Scientist: The starting design is a nanobody against a bacterial short chain dehydrogenase-like proteobacteria domain-containing protein. How does it sit?

Target: MAQAVLRVDSLPASAVEAANTFHTEYLPQAVDLLEGDADNLVIVMPAAFYDHADWRRALARDLARAHTPIRVNVIGSDDPDAVTAALAYCDKARGVTGHYLPLNSLGAGDPLASSG

Starting nanobody: DVQLVESGGGLVQAGGSLRLSCAASGFTISKYFVYWGRQAPGKGREWVSGIYLDDDLEAYASSVKGRFTISRDNAKNTLYLQMNNLKPEDTALYYCARLELDDENRINFYWGQGTQVTVSS

The two are predicted to dock like this:
């Protein structure tokens, strides 16, 4: 069994429109992946302001409940390297499901923090 | 203050071995997901290997599986990476990192400054 990853390229800035776009254009793909052989699904979305957190969290929660025991999480980030590390974390973190996980590089010692 | 300090890098011939260390301070290494990453010149960061909290489950990127071994010494608060059968494509800045899931369900990253590994052909 392997991790499935659904990458969302872009979403509208409005939270209501972004949620509608996801459910219309991406949800069928997410369900197809969940009907396959994966043991967990991660949906990778662009970084978003805090007003997107509620719909992203509800999505992760609802999909995880509907497809138990497959774990389902949503990651929010524009940093592909941070996404790679977070995907590795989610793949083996067996107690982590139903979460919206925005990625945050605020820790000390980030070798790339100033490269912006 | 959270600190991660890597050491053990250097120049080595292809087929050789190195052992990297990551000394952690300001936190207990066994309470977090900790991992090794690397960054080759002109490339993004690549996840290499990590140890999970509860069962010490080890995970490896496919490019290093069978050649690299991750380990942790909780008494010394130190993470290790044993690298065997090194190849020129393993040349990179190697760093250790801590991933934390906080009370607000954010994933926070703490990174070391890295130690350079150079593998000559």
């Amino acid at each position: 069994m392997a991790q499935a990853v659904l990458r969302v390229d872009s979403l509208p800035a409005s939270a209501v429109e972004a949620a509608n776009t996801f459910h219309t254009e991406y949800l069928p793909q997410a369900v197809d992946l969940l009907e396959g052989d994966a043991d967990n699904l991660v949906i990778v979305m662009p970084a978003a302001f805090y007003d997107h957190a509620d719909w992203r969290r509800a999505l992760a929660r609802d999909l995880a409940r509907a497809h138990t025991p497959i774990r389902v999480n949503v990651i929010g980030s524009d940093d592909p390297d941070a996404v790679t590390a977070a995907l590795a974390y989610c793949d083996k973190a067996r107690g982590v499901t139903g979460h919206y996980l925005p990625l945050n590089s605020l820790g000390a010692g980030d070798p790339l923090a100033s490269s912006g | 203050d959270v600190q991660l300090v890597e050491s053990g890098g250097g120049l080595v011939q292809a087929g050789g071995s190195l052992r990297l260390s990551c000394a952690a301070s300001g936190f207990t290494i066994s309470k977090y997901f900790v991992y090794w990453g690397r960054q080759a010149p002109g490339k993004g960061r690549e996840w290499v290997s990590g140890i999970y909290l509860d069962d010490d489950l080890e995970a490896y990127a496919s490019s290093v599986k069978g050649r690299f071994t991750i380990s942790r010494d909780n008494a010394k608060n130190t993470l290790y990476l044993q690298m065997n059968n090194l190849k020129p494509e393993d040349t990179a800045l190697y760093y250790c990192a801590r991933l934390e899931l906080d009370d607000e369900n954010r994933i926070n990253f703490y990174w070391g400054q890295g130690t350079q590994v150079t593998v000559s052909s």

Colleague: Every structure and binding outcome here comes from computation rather than measurement. Numbering runs sequentially along each chain, without an antibody scheme. The nanobody's F33, Y35, W47, Y52 and L99 cover a target helix around A85, A88, Y89 and K92. In CDR3, I107 and F109 bring hydrophobic side chains against target L103 and form backbone hydrogen bonds with the stretch around it. Framework R45 makes salt bridges with target D81 and D110.

Scientist: The first step pairs V34M with N105G in the nanobody. What happens?

Colleague: V34 in CDR1 has no stable target contact, and N105 in CDR3 only grazes target H99 through P102. The variant is predicted to bind about equally well, so the start remains the current lead. M34 stays off the target, and G105 loses the brush with H99. Binder L101 now meets target Y89 and binder W111 meets target S105, without evident net benefit.

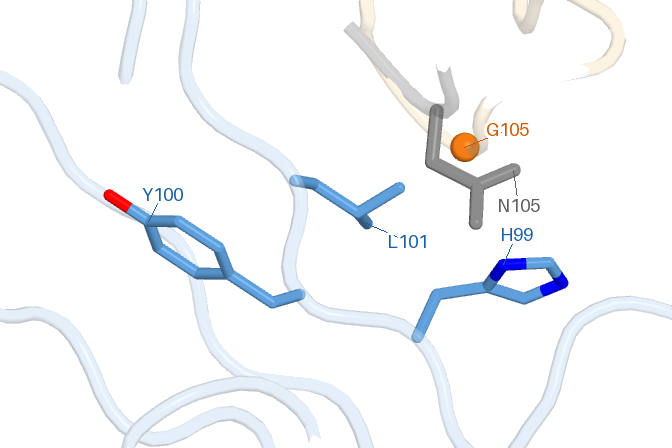
N105G beside target H99, Y100 and L101, with the old side chain gray, the new residue orange and the target blue. In every panel, a dashed line is a polar contact in that particular model; only those that persist from model to model count as bonds in the text.

Scientist: What about Y52L, in CDR2?

Colleague: Y52 lies against target Y89 and K92 and hydrogen-bonds to the backbone of A88 and K92. With leucine, the design is predicted to bind worse. No reliable pose emerges, but leucine has no polar group to make those bonds, which may explain the loss.

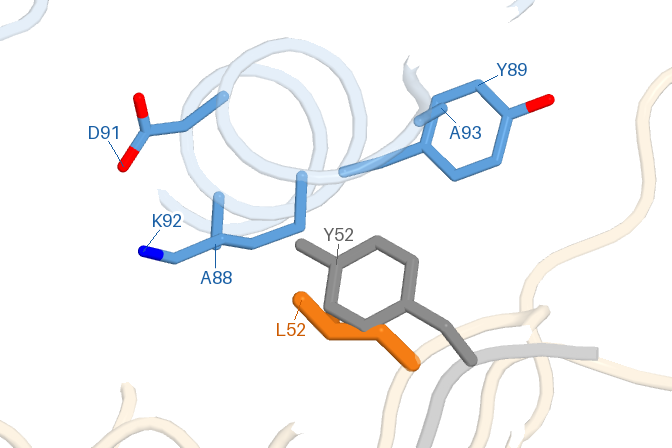
Y52L near target A88, Y89 and K92.

Scientist: And F109H with Y110W, both in CDR3?

Colleague: F109 nestles among target A82, A85 and L103, with backbone bonds to N104 and G107, while Y110 rests on target G107. This pair is predicted to bind far worse, and its placement is uncertain. Polar histidine may suit that hydrophobic patch poorly, though the bulkier tryptophan could contribute.

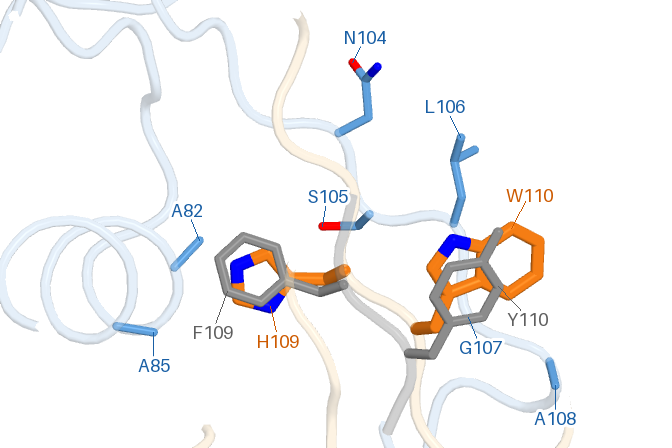
F109H and Y110W with target A82, A85, N104 and G107.

Scientist: How does V34M do alone?

Colleague: This is the CDR1 valine that makes no lasting contact with the target. The mutant is predicted to bind better and becomes the current lead. Methionine makes none either, so contacts don't explain the gain. It may fill the nanobody's interior differently and steady its neighbours F33 and Y35. The comparison also suggests that N105G offset its benefit earlier.

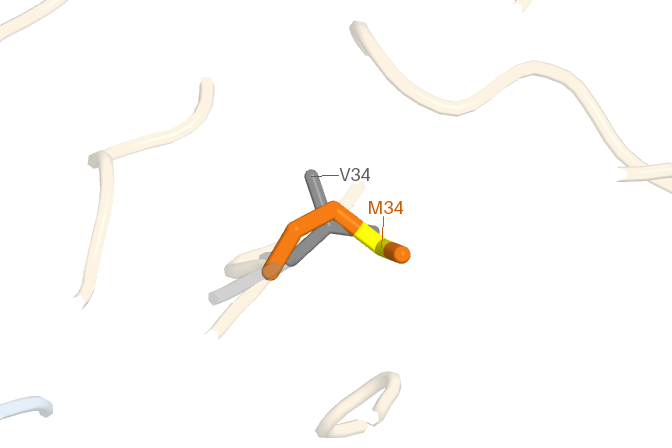
V34M, with no target residue close enough to show.

Scientist: With M34 carried forward, what does I107V do?

Colleague: I107 in CDR3 presses against target L101 and L103, and its backbone pairs with target P102 and N104. The valine version is predicted to bind far worse, with no dependable pose. Only one methylene group is lost, which suggests that a close hydrophobic fit here supports the backbone pairing.

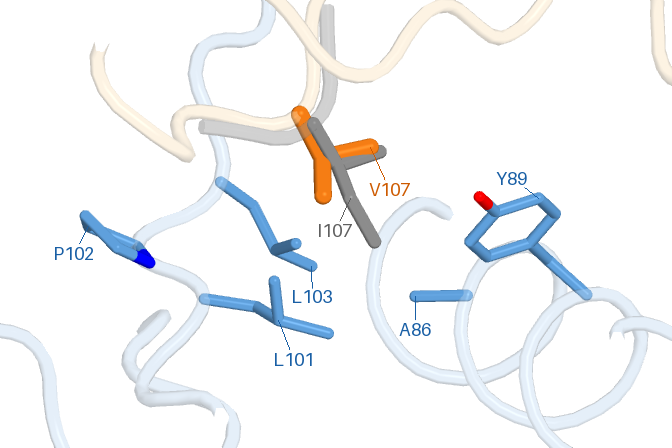
I107V beside target L101, P102 and L103.

Scientist: Suppose Y52L is combined with L99F.

Colleague: Y52 and CDR3's L99 both touch target Y89, and Y52 also meets K92 and bonds to the A88 backbone. The result is predicted to bind far worse than the current lead. Its contacts can't be assigned. Y52L was already unfavorable, and a rigid ring at 99 may add crowding against the helix.

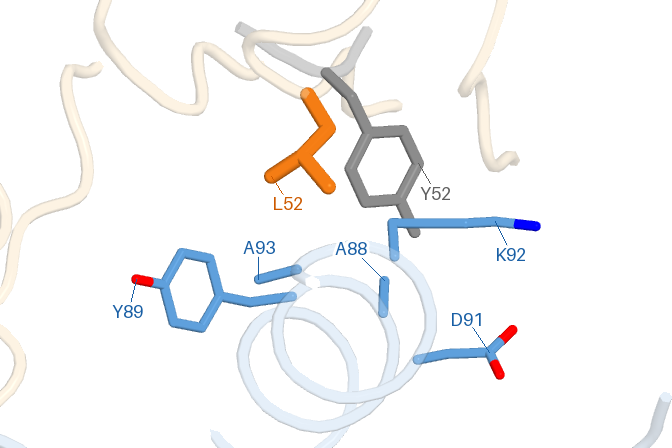
Y52L facing target A88, Y89 and K92.

Scientist: How about N105T and F109Y?

Colleague: In the current lead, N105 touches target H99. F109 occupies its patch at target A82, A85 and L103, with backbone bonds to N104 and L106. Together the mutations give a design predicted to bind far worse, without a settled pose. Tyrosine's hydroxyl may be hard to bury there, but its effect can't be separated from the threonine's.

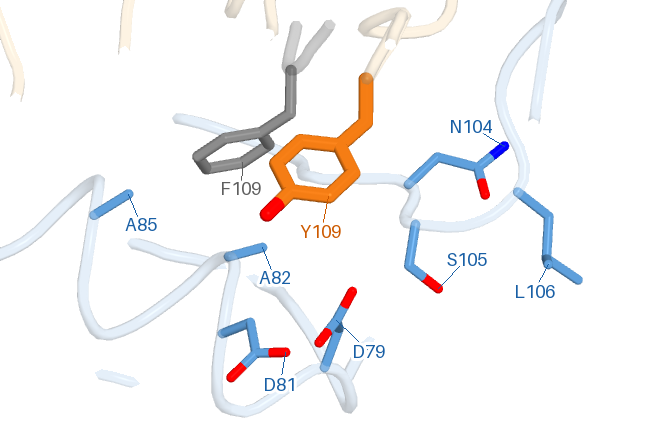
F109Y near target D81, A82, A85 and N104.

Scientist: The next step makes Y35F and R106K. How does that fare?

Colleague: Y35 in CDR1 covers target A85, and R106 in CDR3 leans on target P102. Although both swaps are conservative, the variant is predicted to bind far worse. It has no trustworthy pose, and the old contacts don't reveal why the hydroxyl or the guanidinium group would matter.

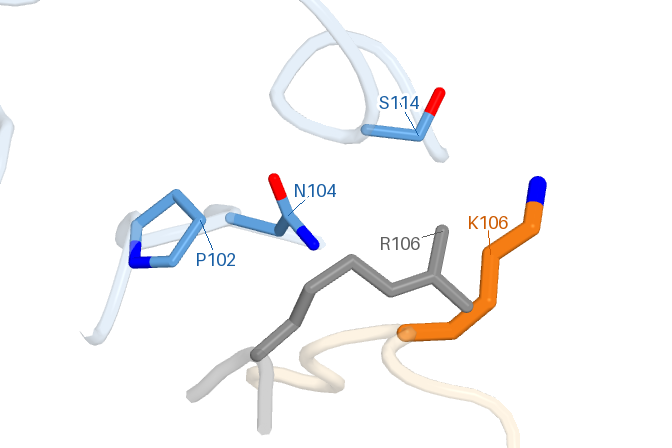
R106K, overlaid on the earlier design's pose, with target P102, N104 and S114.

Scientist: What does Y52I do by itself?

Colleague: It replaces the tyrosine that bonds to the target's A88 backbone and touches Y89 and K92. This design is predicted to bind worse. Isoleucine keeps only the K92 contact, so losing the hydrogen bond and the Y89 contact is a likely cause.

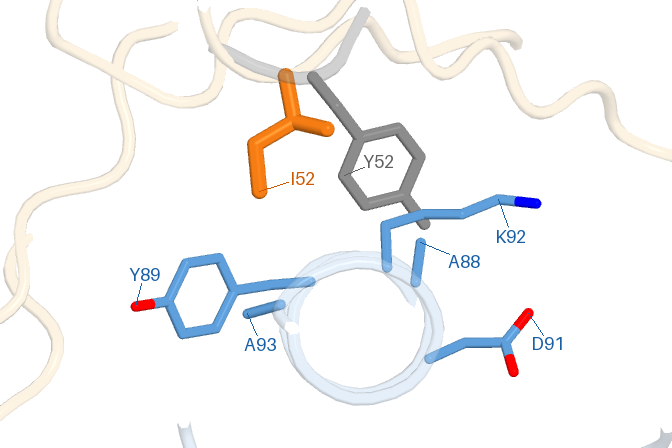
Y52I alongside target A88, Y89 and K92.

Scientist: And Y52E together with F109T?

Colleague: Y52 holds the K92 end of the target helix, and F109 the A82 end along with L103. The double mutant is predicted to bind far worse and can't be placed with confidence. Charged glutamate cannot donate a hydrogen bond to a backbone carbonyl, and threonine probably leaves much of phenylalanine's space empty. Either could be costly.

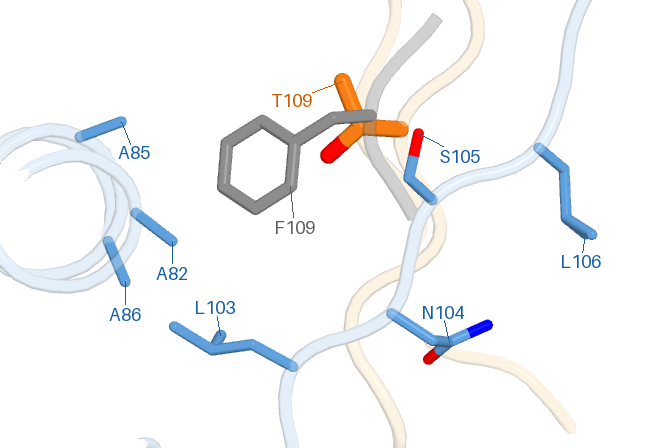
F109T among target A82, A85, A86 and L103.

Scientist: What if N108Q accompanies F109Y?

Colleague: N108 in CDR3 hydrogen-bonds to target N104 and touches L106, while F109 bonds to the backbone of both and fills its hydrophobic patch. This one is also predicted to bind far worse, with its pose unresolved. Both variants carrying F109Y fare badly, which casts suspicion on the hydroxyl, although the longer glutamine could misplace the bond to target N104.

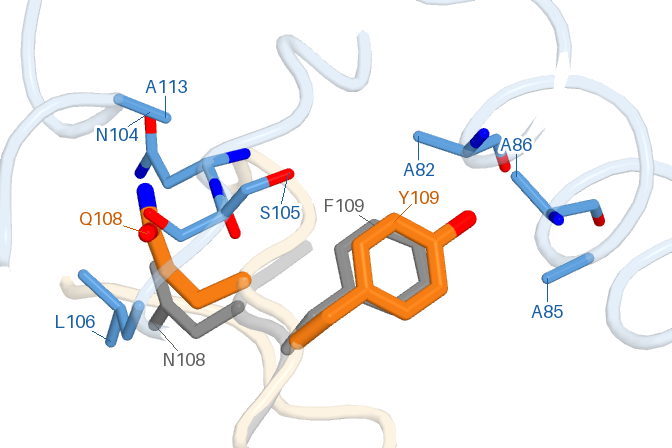
N108Q and F109Y, overlaid on the earlier design's pose, near target A82, A85, N104 and L106.

Scientist: How do Y35Q and Y52F turn out?

Colleague: Both tyrosines face the target helix, Y35 at A85 and Y52 at A88, Y89 and K92. Without them, the nanobody is predicted to bind far worse. There is no clear arrangement to inspect, but one mutation removes a ring that covers an alanine and the other removes a hydrogen-bond donor. Both may count.

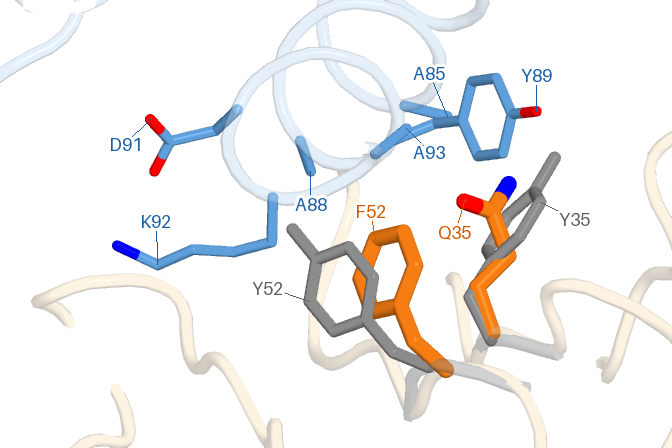
Y35Q and Y52F, overlaid on the earlier design's pose, with target A85, A88, Y89 and K92.

Scientist: What about the single mutation L99Y?

Colleague: L99 sits against target Y89. With tyrosine there, the design is predicted to bind far worse. The new contacts are uncertain, but the space beside the helix plausibly suits a compact aliphatic side chain more than a long aromatic one.

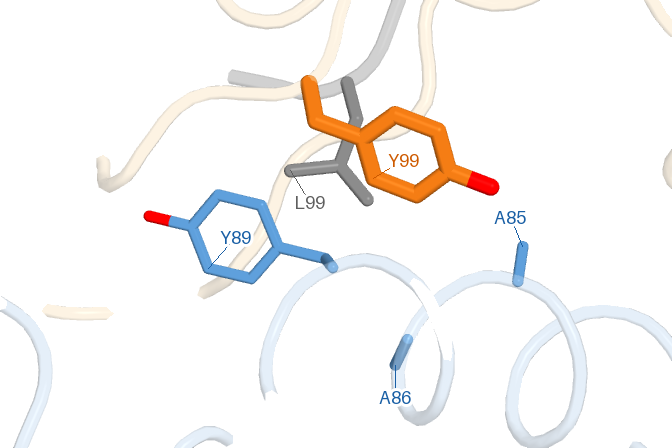
L99Y next to target A85, A86 and Y89.

Scientist: And I29L with Y52I?

Colleague: I29 in CDR1 has no regular partner on the target, whereas Y52 has its hold on the helix. The combination is predicted to bind far worse and yields no convincing pose. The drop exceeds that of Y52I alone, so I29L may do indirect harm, perhaps by reshaping CDR1. The current lead still carries only V34M.

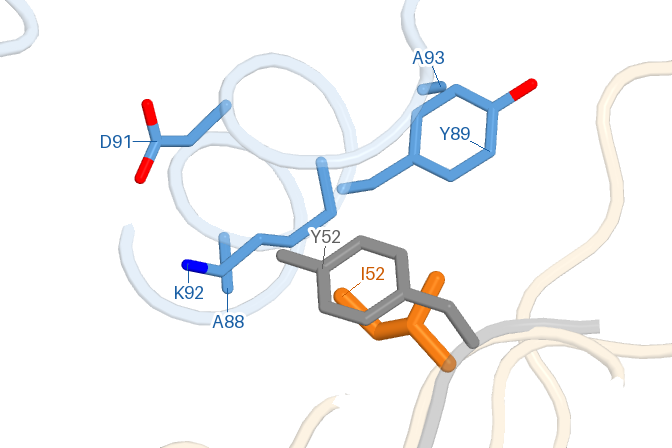
Y52I close to target A88, Y89 and K92.

Scientist: This step changes two CDR2 residues, Y52Q and L57D. What follows?

Colleague: Y52 bonds to the target's A88 backbone and touches Y89 and K92, while L57 just skims K92. The variant is predicted to bind better, making it the current lead. Q52 hydrogen-bonds to the backbone of both A88 and Y89, and both new residues lie against K92. Glutamine's amide can donate bonds that leucine and isoleucine cannot, and aspartate may complement the lysine's positive charge. Neither mutation appears alone, so the credit can't be divided.

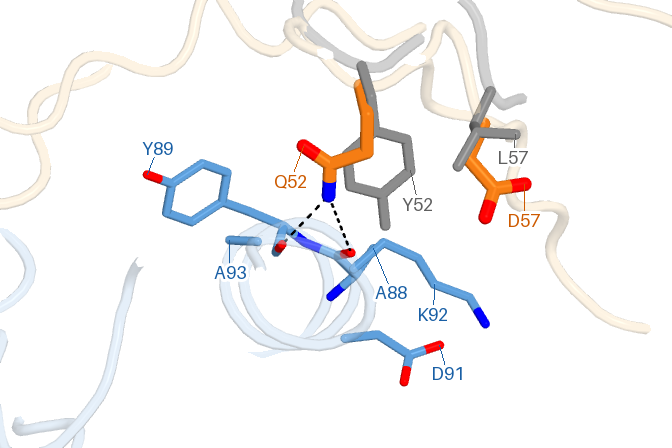
Y52Q and L57D beside target A88, Y89 and K92.

Scientist: Keeping those, what do E104D and R106Y do in CDR3?

Colleague: Binder E104 has no consistent target contact, and R106 now rests on target N104. The new design is predicted to bind better and takes over as the current lead. D104 remains off the target, while Y106 lies on target P102. Binder R45 also gains a salt bridge with target D79, and binder N105 reaches target L101. Aromatic rings often sit well on proline, which may help here, though the shorter acid could also adjust the loop.

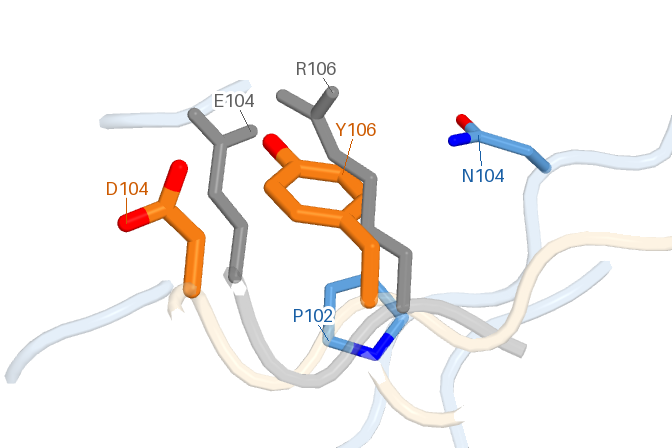
E104D and R106Y with target P102 and N104.

Scientist: On that background, how do F33M and I107W fare?

Colleague: F33 in CDR1 covers target A88 and Y89. I107 still meets target L101 and L103 and pairs with the backbone of P102 and N104. This variant is predicted to bind far worse, leaving no credible pose. Tryptophan may be too large where valine seemed too small, and losing the ring at 33 could add to the damage.

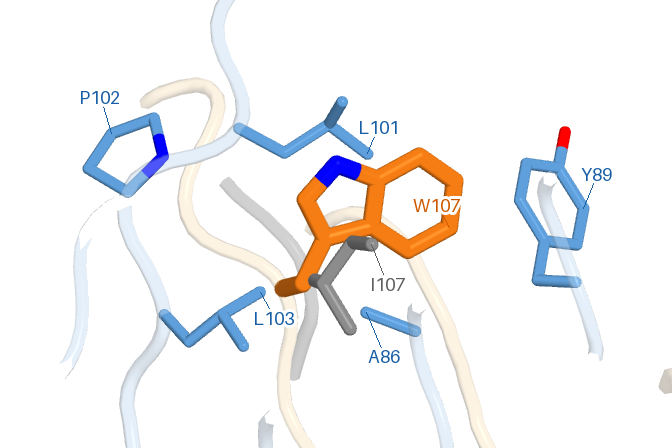
I107W near target Y89, L101, P102 and L103.

Scientist: What about L99F paired with Y110M?

Colleague: L99 touches target Y89, and Y110 only brushes target A108. The pair is predicted to bind far worse. Yet F99 reaches target A85, A86 and Y89, and M110 meets target G109. Binder L101 also picks up target Y89, and binder Y106 target N104. These added contacts don't explain the loss. A strained fit at 99 would agree with the other aromatic variants there, but Y110M may share the blame.

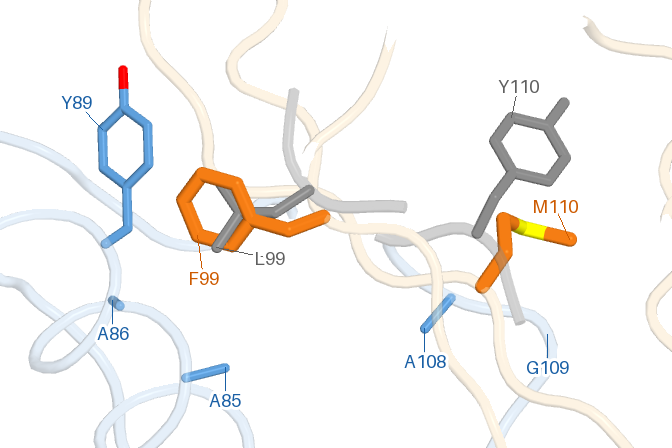
L99F and Y110M with target A85, A86, Y89, A108 and G109.

Scientist: And Q52I with L101Y in the nanobody?

Colleague: Q52 bonds to the target's Y89 backbone and touches K92, while CDR3's L101 rests on target V96. The design is predicted to bind far worse, so the current lead stands. Its position on the target is unclear. Isoleucine again removes the donor at 52, a plausible cost, while the tyrosine's own effect is unknown.

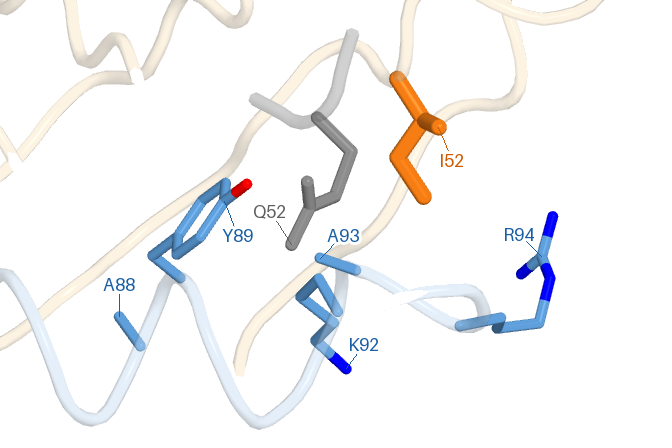
Q52I beside target A88, Y89 and K92.

Scientist: Which design comes out best overall?

Colleague: The one carrying V34M, Y52Q, L57D, E104D and R106Y. It is predicted to bind far better than the start, with a confidently modelled interface.

Its sequence is: DVQLVESGGGLVQAGGSLRLSCAASGFTISKYFMYWGRQAPGKGREWVSGIQLDDDDEAYASSVKGRFTISRDNAKNTLYLQMNNLKPEDTALYYCARLELDDDNYINFYWGQGTQVTVSS

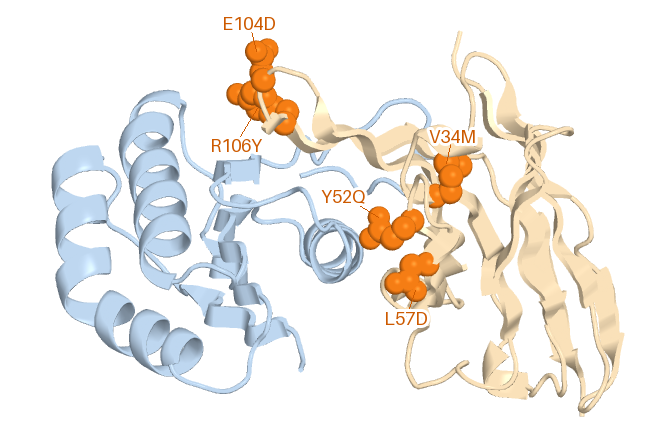
The whole final complex, with the target pale blue, the binder pale orange and the side chains that differ from the start as orange spheres.

Scientist: So what does this target want from a binder?

Colleague: The predictions favor closely fitted hydrophobic side chains along the target's helix and neighbouring strand. On the binder, that means isoleucine at 107 against target L101 and L103, phenylalanine at 109 against A82, A85 and L103, and leucine at 99 against Y89. Binder F33, Y35 and W47 complete the cover over the helix. Polar contacts surround these: the CDR3 backbone pairs with target P102 and N104, binder N108 bonds to N104, and binder R45 meets target D79, D81 and D110.

They also favor a neutral hydrogen-bond donor at binder position 52, best seen as glutamine paired with D57 near target K92. Y106 on target P102 is favored in company with binder D104, and M34 helps without any steady contact. Avoid purely hydrophobic residues at 52, aromatic rings at 99 and size changes at 107. Be wary too of polar replacements at 109 and of replacing Y35, though that evidence comes only from paired mutations.